Shaping a nanobody against a DsbA family protein

A tryptophan, the only aromatic residue at the site, sits on a helix beside a proline, with leucines, glycine-bearing loops and charged side chains nearby. This surface belongs to the target, a DsbA family protein from Streptomyces nitrosporeus. Every structure and binding outcome here is a computational prediction, not a measurement.

Target sequence: MSDSTSAAPVVLDAWFDLECPDCHQALTDVHALRARYGDRLEIRLRHFPLEKHKHAYAAAQAAEEAVAQGLGWPYAEAVLARTAGLARGGEPVLLEVARRLGLDAEEFDTALIDGRHLLIVDADQAEGKAIGVTGTPTYVIGDQRLDGGKSQEGLRARIEEIADRLLADRD

Starting nanobody: EVQLVESGGGLVQPGGSLRLSCVGSGRDLSKYSMGWYRQAPGQEPEFLARIGLKGKTNYADSVKGRFTISRDLAKSTVYLQMDYLKPEDTAVYYCNAIDARFSEEAWGQGTQVTVSS

A model of the two together, with the target as the first chain:
């Protein structure tokens, strides 16, 4: 069991669009990385809603409300399991996911209306653009940007190589 | 992986009370978002109550005011106090644990609650 108070984890930023089927596919790698590294690797959800996806921006805001309620990744993963449904059904799908996880769905609806998470999503999107993110999923670890928008083949192995090096350097 | 065991179910008359317990196999439950769900035959599981890592609770509208979730971290136990039970509360009740860092869920095997006059 790692001692999280002794050393900061290596950070993997995962630039995702929650309406993107490729980001749903990417969860296989995310789960494998969690299993391998545990607390030594922190996988952060970074928002990069693509303009072609009508409901991705709302989904990103909803995921931040789920973060506020303590279930950020479980919510994001549940939404990603429904990208076709989200594309057809819109924001009602976001509320249904919240209800099924036992989150406060009335607060979700309010958050989407009052825009309380807009700044977080906008800041993520602006940062993604500034560092060269153009598609999703895109990973950033250390000083490396790894583009999975066209193909995810070999990405997990590359992430593991970089993570192992960064962890060894900190020892 | 946390293993969950529910108990406290049984047969009760309408208007009665039951207290369900969920024991988490000696694990530190402060790291989990804990919830209760129920499932009647042929139905999807219905969310009832959740208690987060810092103790904040949330309830489904169908049970607000009648059900109370609580926990005793020293005993690795989560409770569901159920008051004013109705025949429509008849179901198998399941305990659920979510580790948000890993998106991992654990479920108990369930305990039957039957409300019958």
């Amino acid at each position: 069991m790692s001692d999280s108070t002794s050393a900061a984890p290596v950070v993997l930023d995962a630039w995702f669009d929650l309406e993107c089927p490729d980001c749903h596919q990417a969860l296989t790698d995310v789960h494998a990385l969690r299993a391998r590294y545990g607390d030594r690797l922190e996988i952060r959800l970074r928002h990069f809603p693509l303009e072609k996806h009508k409901h991705a921006y709302a989904a990103a805001q909803a995921a931040e409300e789920a973060v506020a309620q303590g279930l950020g990744w479980p919510y994001a993963e549940a939404v990603l399991a429904r990208t076709a449904g989200l594309a057809r059904g819109g924001e009602p799908v976001l509320l249904e996911v919240a209800r099924r996880l036992g989150l406060d769905a009335e607060e979700f609806d309010t958050a989407l209306i009052d825009g309380r998470h807009l700044l977080i999503v906008d800041a993520d999107q602006a940062e993604g653009k500034a560092i060269g993110v153009t598609g999703t999923p895109t990973y950033v670890i250390g000083d490396q940007r790894l583009d999975g928008g066209k193909s995810q083949e070999g990405l997990r192995a590359r992430i593991e190589e970089i993570a192992d090096r960064l962890l060894a350097d900190r020892d | 992986e946390v293993q969950l065991v529910e108990s406290g179910g049984g047969l009760v008359q309408p208007g009665g009370s039951l207290r369900l317990s969920c024991v988490g196999s000696g694990r530190d439950l402060s790291k989990y978002s804990m919830g209760w769900y129920r499932q009647a035959p042929g139905q999807e599981p219905e969310f009832l109550a959740r208690i987060g890592l810092k103790g904040k609770t949330n309830y489904a509208d169908s049970v607000k005011g009648r059900f109370t979730i609580s926990r005793d971290l020293a005993k690795s136990t989560v409770y569901l106090q159920m008051d004013y039970l109705k025949p429509e509360d008849t179901a198998v009740y399941y305990c659920n644990a979510i580790d948000a860092r890993f998106s991992e869920e654990a479920w108990g095997q369930g305990t039957q609650v039957t409300v019958s006059s």

Residues are numbered sequentially along each chain, not by an antibody scheme. Each step mutates the incumbent, the best nanobody so far, and is judged against it. Mutated positions always belong to the binder.

Step 1. What happens with glycine in place of Ser33 and valine in place of Arg101? Ser33, in CDR1, grazes the target's Leu71, while Arg101, in CDR3, forms a salt bridge with its Asp39. Result: The variant is far less likely to bind, by the model, and has no reliable pose. Lost charge pairing or a looser CDR1 could be responsible.

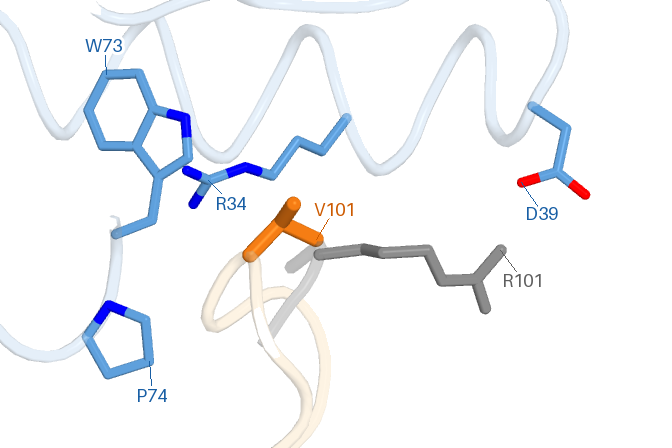
Valine in place of Arg101 near target Arg34 and Asp39, with the old side chain gray, the new one orange and the target's residues blue. Only one of the repeated predictions is pictured each time, with dashes for its possible hydrogen bonds; the text counts only contacts that most of the models share.

Step 2. How about leucine in place of Arg50 and methionine in place of Ile98? Arg50, in CDR2, hydrogen-bonds to the backbone of target Leu101; Ile98, in CDR3, rests against target Leu71 and Pro74. Result: The pair is predicted to diminish binding sharply, leaving the placement uncertain. Leucine's side chain cannot hydrogen-bond, and methionine may fit less snugly.

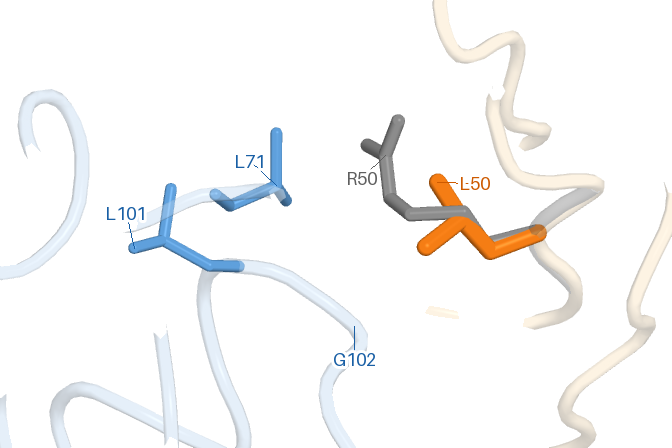
Leucine in place of Arg50, overlaid on the incumbent's pose near target Leu101 and Gly102.

Step 3. What follows from lysine in place of both Arg50 and Arg101, with isoleucine in place of Phe102? The arginines engage target Leu101 and Asp39. Phe102, in CDR3, lies against target Arg34 and Gly38, and its backbone hydrogen-bonds to Arg34. Result: The set is predicted to be strongly deleterious, with no convincing pose. Both charges survive, so arginine's shape or the aromatic ring may matter.

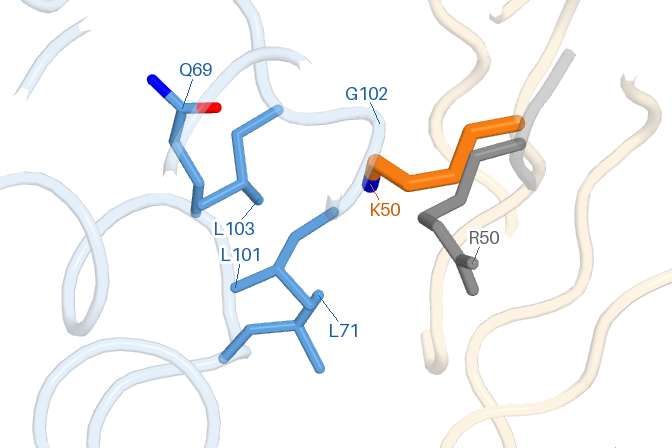
Lysine in place of Arg50, near target Leu71, Leu101 and Gly102.

Step 4. What does glycine in place of Arg50 do alone? The arginine reaches the backbone of target Leu101. Result: By the model, binding becomes much less likely, and no dependable complex emerges. This isolates position 50: its long hydrogen-bond donor probably anchors the nanobody, though glycine could also loosen the fold.

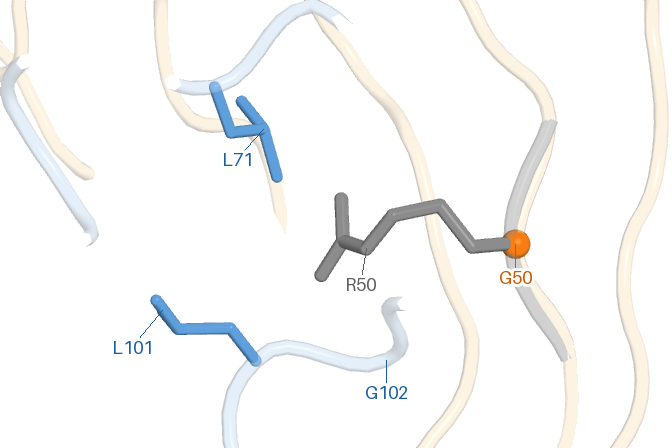
Glycine in place of Arg50, overlaid on the incumbent's pose near target Leu101 and Gly102.

Step 5. What about tyrosine in place of Phe102 and alanine in place of Ser103? Phe102 meets target Arg34 and Gly38; Ser103, also in CDR3, touches target Pro74 and hydrogen-bonds to Glu77. Result: Together they are predicted to be neutral, so the incumbent stays. Tyrosine keeps the ring's contacts and adds hydrogen bonding to target Asp39, while alanine nestles against target Trp73, Pro74 and Glu77. These gains may offset serine's lost bond.

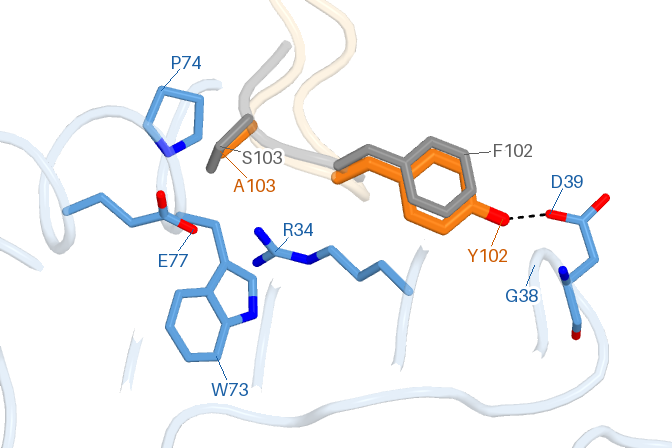
Tyrosine in place of Phe102 and alanine in place of Ser103, near target Arg34, Asp39, Trp73 and Glu77.

Step 6. How does the nanobody fare with lysine in place of Arg50 and leucine in place of Asn58? Arg50 bonds to target Leu101. Asn58, in CDR2, hydrogen-bonds to the backbone of target Gly102 and Leu103 and touches Asp104. Result: Predicted binding falls steeply, and the model settles on no pose. Both mutations plausibly disturb the grip on one stretch of target backbone.

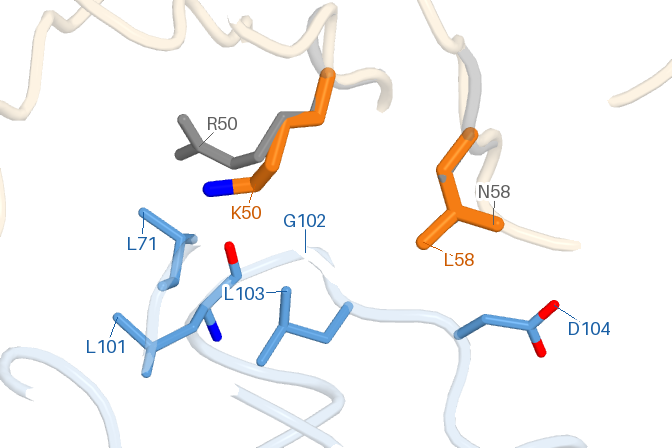
Leucine in place of Asn58 and lysine in place of Arg50, overlaid on the incumbent's pose near target Leu101 to Asp104.

Step 7. What comes of glycine in place of Ala100, histidine in place of Phe102 and aspartate in place of Ser103? These CDR3 residues contact, respectively, target Leu71 and Pro74, Arg34 and Gly38, and Pro74 and Glu77. Result: The trio is predicted to be highly deleterious, and docking is unresolved. Aspartate may repel target Glu77, but lost packing could also contribute.

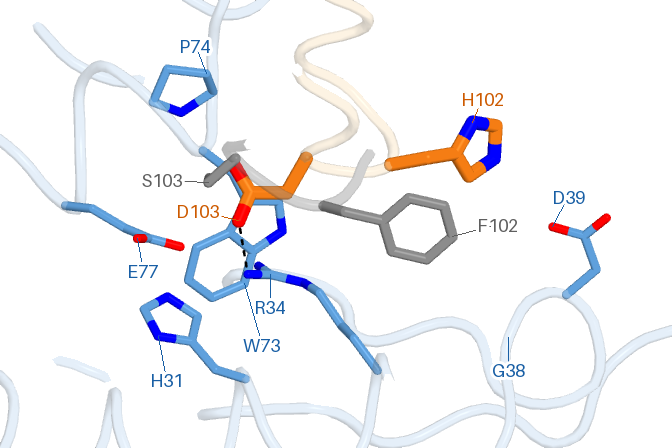
Aspartate in place of Ser103 and histidine in place of Phe102, near target Arg34, Gly38 and Glu77.

Step 8. And leucine in place of Arg50, isoleucine in place of Phe102 and aspartate in place of Ser103? The originals hydrogen-bond to target Leu101, Arg34 and Glu77, respectively. Result: The model finds this variant much less likely to bind and cannot place it reliably. Losing Arg50 might suffice, so little can be concluded about the other two.

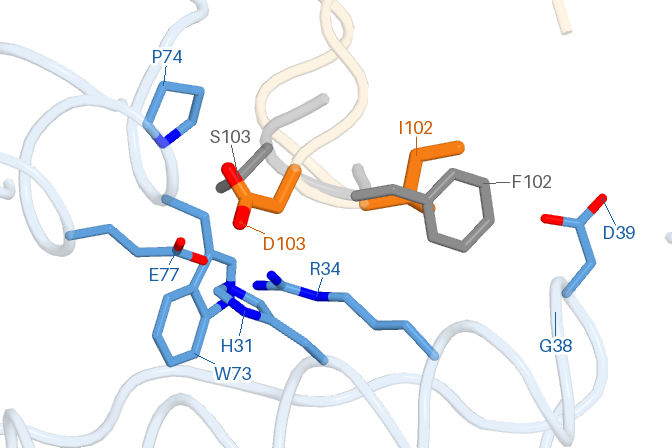
Aspartate in place of Ser103 and isoleucine in place of Phe102, overlaid on the incumbent's pose near target Arg34 and Glu77.

Step 9. What is the effect of lysine in place of Ile98 and serine in place of Phe102? Ile98 covers target Leu71 and Pro74, and Phe102 leans on target Arg34 and Gly38. Result: They are predicted to diminish binding greatly, with no trustworthy pose. A charge against a nonpolar patch and the loss of a broad ring are both plausible costs.

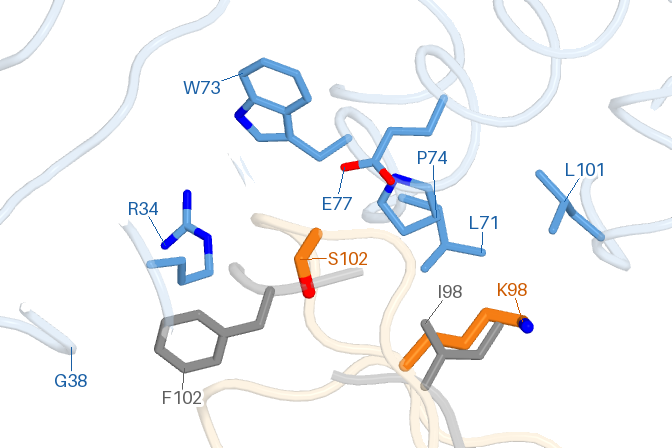
Serine in place of Phe102 and lysine in place of Ile98, near target Arg34, Gly38, Leu71 and Pro74.

Step 10. What about just aspartate in place of Asn58? The asparagine bonds to the backbone of target Gly102 and Leu103, beside Asp104. Result: This single mutation is predicted to be severely deleterious, leaving no clear binding mode. Aspartate has nearly the same shape, so the likely causes are the missing amide donor and a negative charge next to target Asp104.

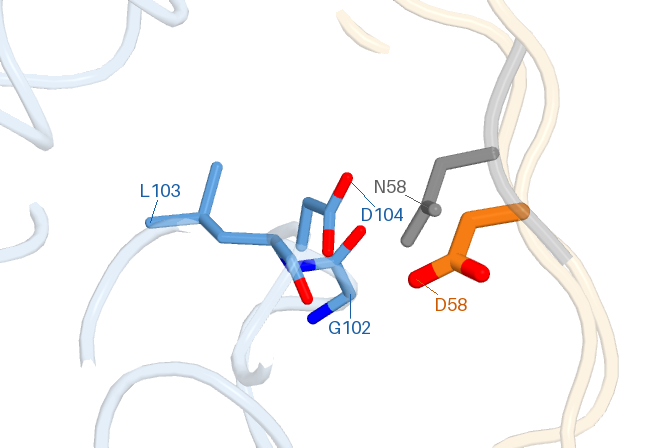
Aspartate in place of Asn58, near target Gly102, Leu103 and Asp104.

Step 11. What happens with glutamine in place of Asn58 and tyrosine in place of Arg101? Asn58 holds the target's Gly102 and Leu103 backbone, and Arg101 pairs with its Asp39. Result: Binding is far less likely, by the model, and the pose is uncertain. Glutamine keeps the amide but may overshoot its partners; tyrosine's share is unknown.

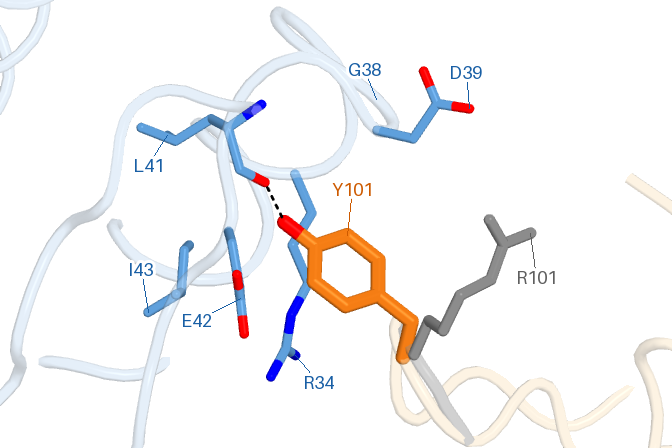
Tyrosine in place of Arg101, near target Arg34, Gly38 and Asp39.

Step 12. How about glutamine in place of Ala100 and tryptophan in place of Phe102? Ala100 touches target Leu71 and Pro74; Phe102 touches target Arg34 and Gly38. Result: The pair is predicted to be neutral and is not kept. Glutamine extends to target Gly70 and tryptophan to target Ala35. The backbone bond from position 102 to target Arg34 disappears, but binder Ser103 bonds to that arginine instead, leaving target Pro74. The trades seem to balance.

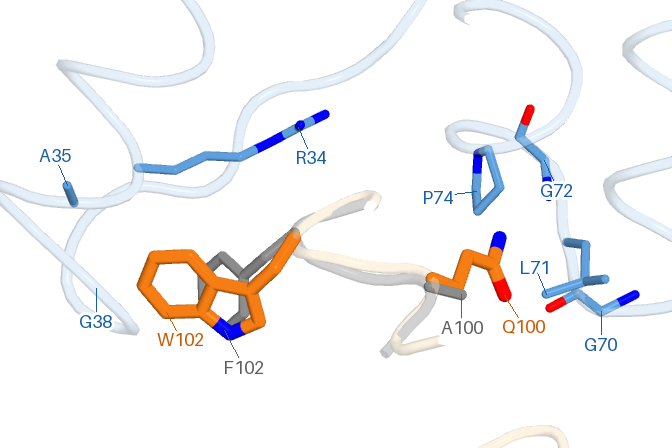
Tryptophan in place of Phe102 and glutamine in place of Ala100, near target Arg34, Ala35, Gly70 and Leu71.

Step 13. What follows from phenylalanine in place of Gly52 and alanine in place of Ser103? Gly52, in CDR2, has no consistent target contact; Ser103 meets target Pro74 and Glu77. Result: The mutations are predicted to boost binding, and both enter the incumbent. Phe52 settles against target Gln69, Leu71 and Leu103, and Ala103 against target Trp73, Pro74 and Glu77. A close approach between two acids, binder Asp61 and target Glu106, also disappears. Burying more nonpolar surface probably helps.

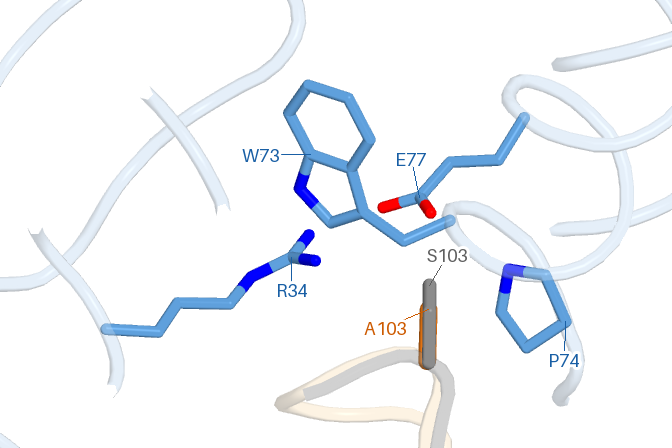
Alanine in place of Ser103, near target Trp73, Pro74 and Glu77.

Step 14. What do arginine in place of Ser33 and alanine in place of Asn58 bring? Ser33 brushes target Leu71, and Asn58 bonds to the backbone of target Gly102 and Leu103. Result: The model predicts greatly diminished binding and offers no firm pose. Alanine cannot make asparagine's side-chain bonds, and arginine may crowd the interface.

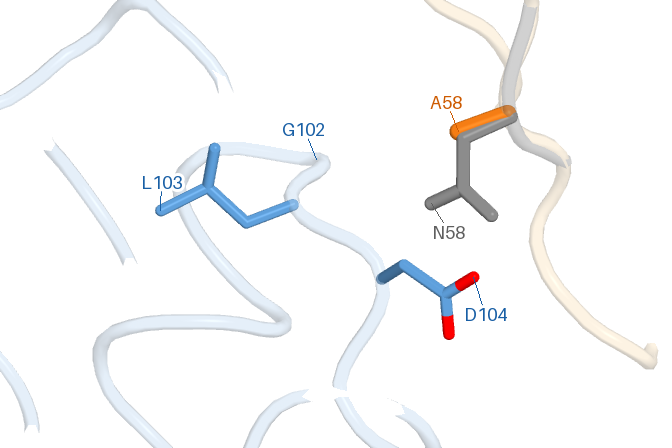
Alanine in place of Asn58, overlaid on the incumbent's pose near target Gly102, Leu103 and Asp104.

Step 15. What about leucine in place of Ile98 and tryptophan in place of Ala103? Ile98 contacts target Leu71 and Pro74; Ala103 contacts target Trp73, Pro74 and Glu77. Result: This variant is less likely to bind, by the model. Leucine loses target Pro74. Tryptophan reaches target His31 and hydrogen-bonds to Glu77 but leaves Trp73, and binder Phe102 loses its backbone bond to target Arg34. Altered branching or added bulk may displace CDR3.

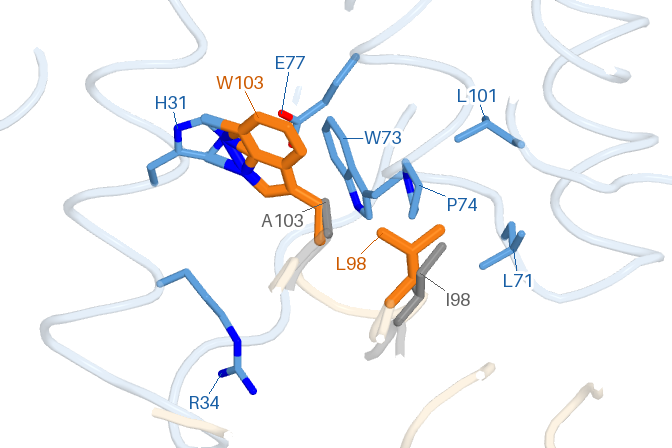
Tryptophan in place of Ala103 and leucine in place of Ile98, near target His31, Leu71, Pro74 and Glu77.

Step 16. What does tyrosine in place of Phe102 do alone? The phenylalanine lies on target Arg34 and Gly38, its backbone bonded to Arg34. Result: The mutation is predicted to be beneficial and joins the incumbent. Those contacts persist, and the hydroxyl probably helps through new hydrogen bonds to the side chain and backbone of target Asp39. This design differs from the neutral variant of step 5 only by Phe52, which supports that ring's contribution too.

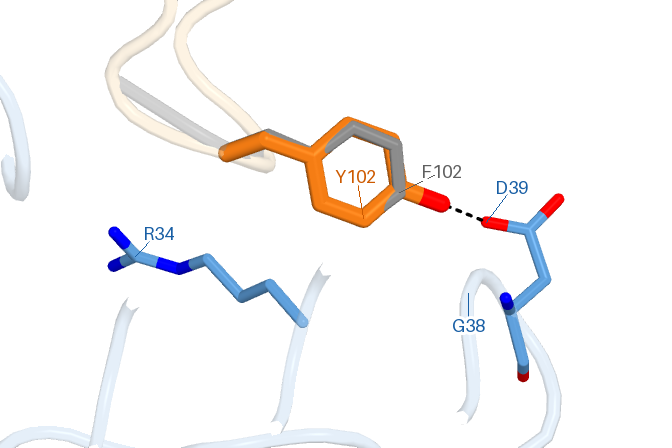
Tyrosine in place of Phe102, near target Arg34, Gly38 and Asp39.

Step 17. What comes of arginine in place of Lys56, proline in place of Ala100 and valine in place of Arg101? Lys56, in CDR2, has no lasting target contact, Ala100 touches target Leu71 and Pro74, and Arg101 pairs with target Asp39. Result: The combination is predicted to boost binding and becomes the incumbent. Arg56 hydrogen-bonds to the backbone of target Gln69, Pro100 keeps only target Leu71, and Val101 skims target Arg34 and Trp73. The new bond or a stiffer CDR3 may explain the gain, though neither is isolated. The salt bridge is evidently dispensable here, which casts suspicion on Gly33 in step 1.

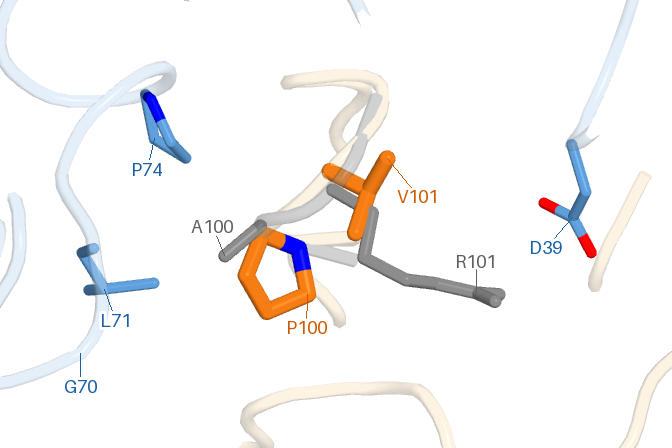
Proline in place of Ala100 and valine in place of Arg101, near target Asp39, Leu71 and Pro74.

The best design carries Phe52, Arg56, Pro100, Val101, Tyr102 and Ala103. It is far more likely to bind than the start, by the model, and its interface is confidently predicted.

Final nanobody: EVQLVESGGGLVQPGGSLRLSCVGSGRDLSKYSMGWYRQAPGQEPEFLARIFLKGRTNYADSVKGRFTISRDLAKSTVYLQMDYLKPEDTAVYYCNAIDPVYAEEAWGQGTQVTVSS

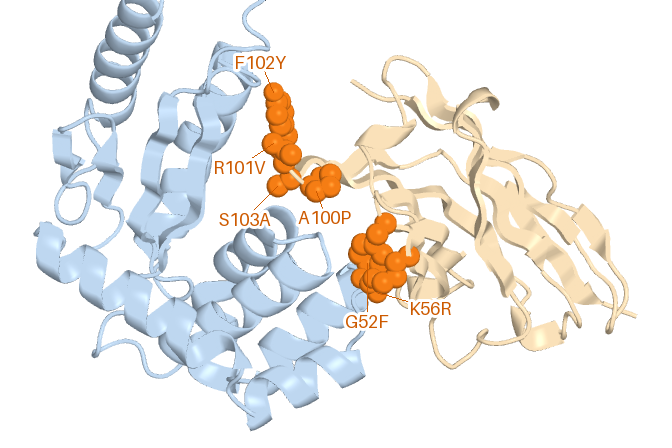
The final complex, with the target pale blue, the binder pale orange and the side chains that differ from the start as orange spheres.

What does this target want? The predictions favor hydrogen-bond donors facing its exposed backbone: binder Arg50 for target Leu101, and binder Asn58 for target Gly102 and Leu103. Every variant altering either is predicted to fare far worse. Binder Tyr37 and Arg56 add backbone bonds to target Arg100 and Gln69.

The predictions also favor nonpolar cover around target Leu71 and Pro74, supplied by binder Phe52, Ile98, Pro100 and a small Ala103. Position 102 suits a large aromatic against target Arg34 and Gly38, with tyrosine preferred, although its bonds to target Asp39 are absent from the final model. The Asp61 approach to target Glu106 is present again there, so it seems tolerable.

Avoid removing Arg50 or putting an acid at binder position 58. On weaker evidence, from combined mutations, the predictions also discourage changing Ser33, a charge at 98, a nonaromatic residue at 102, and an acidic or bulky residue at 103.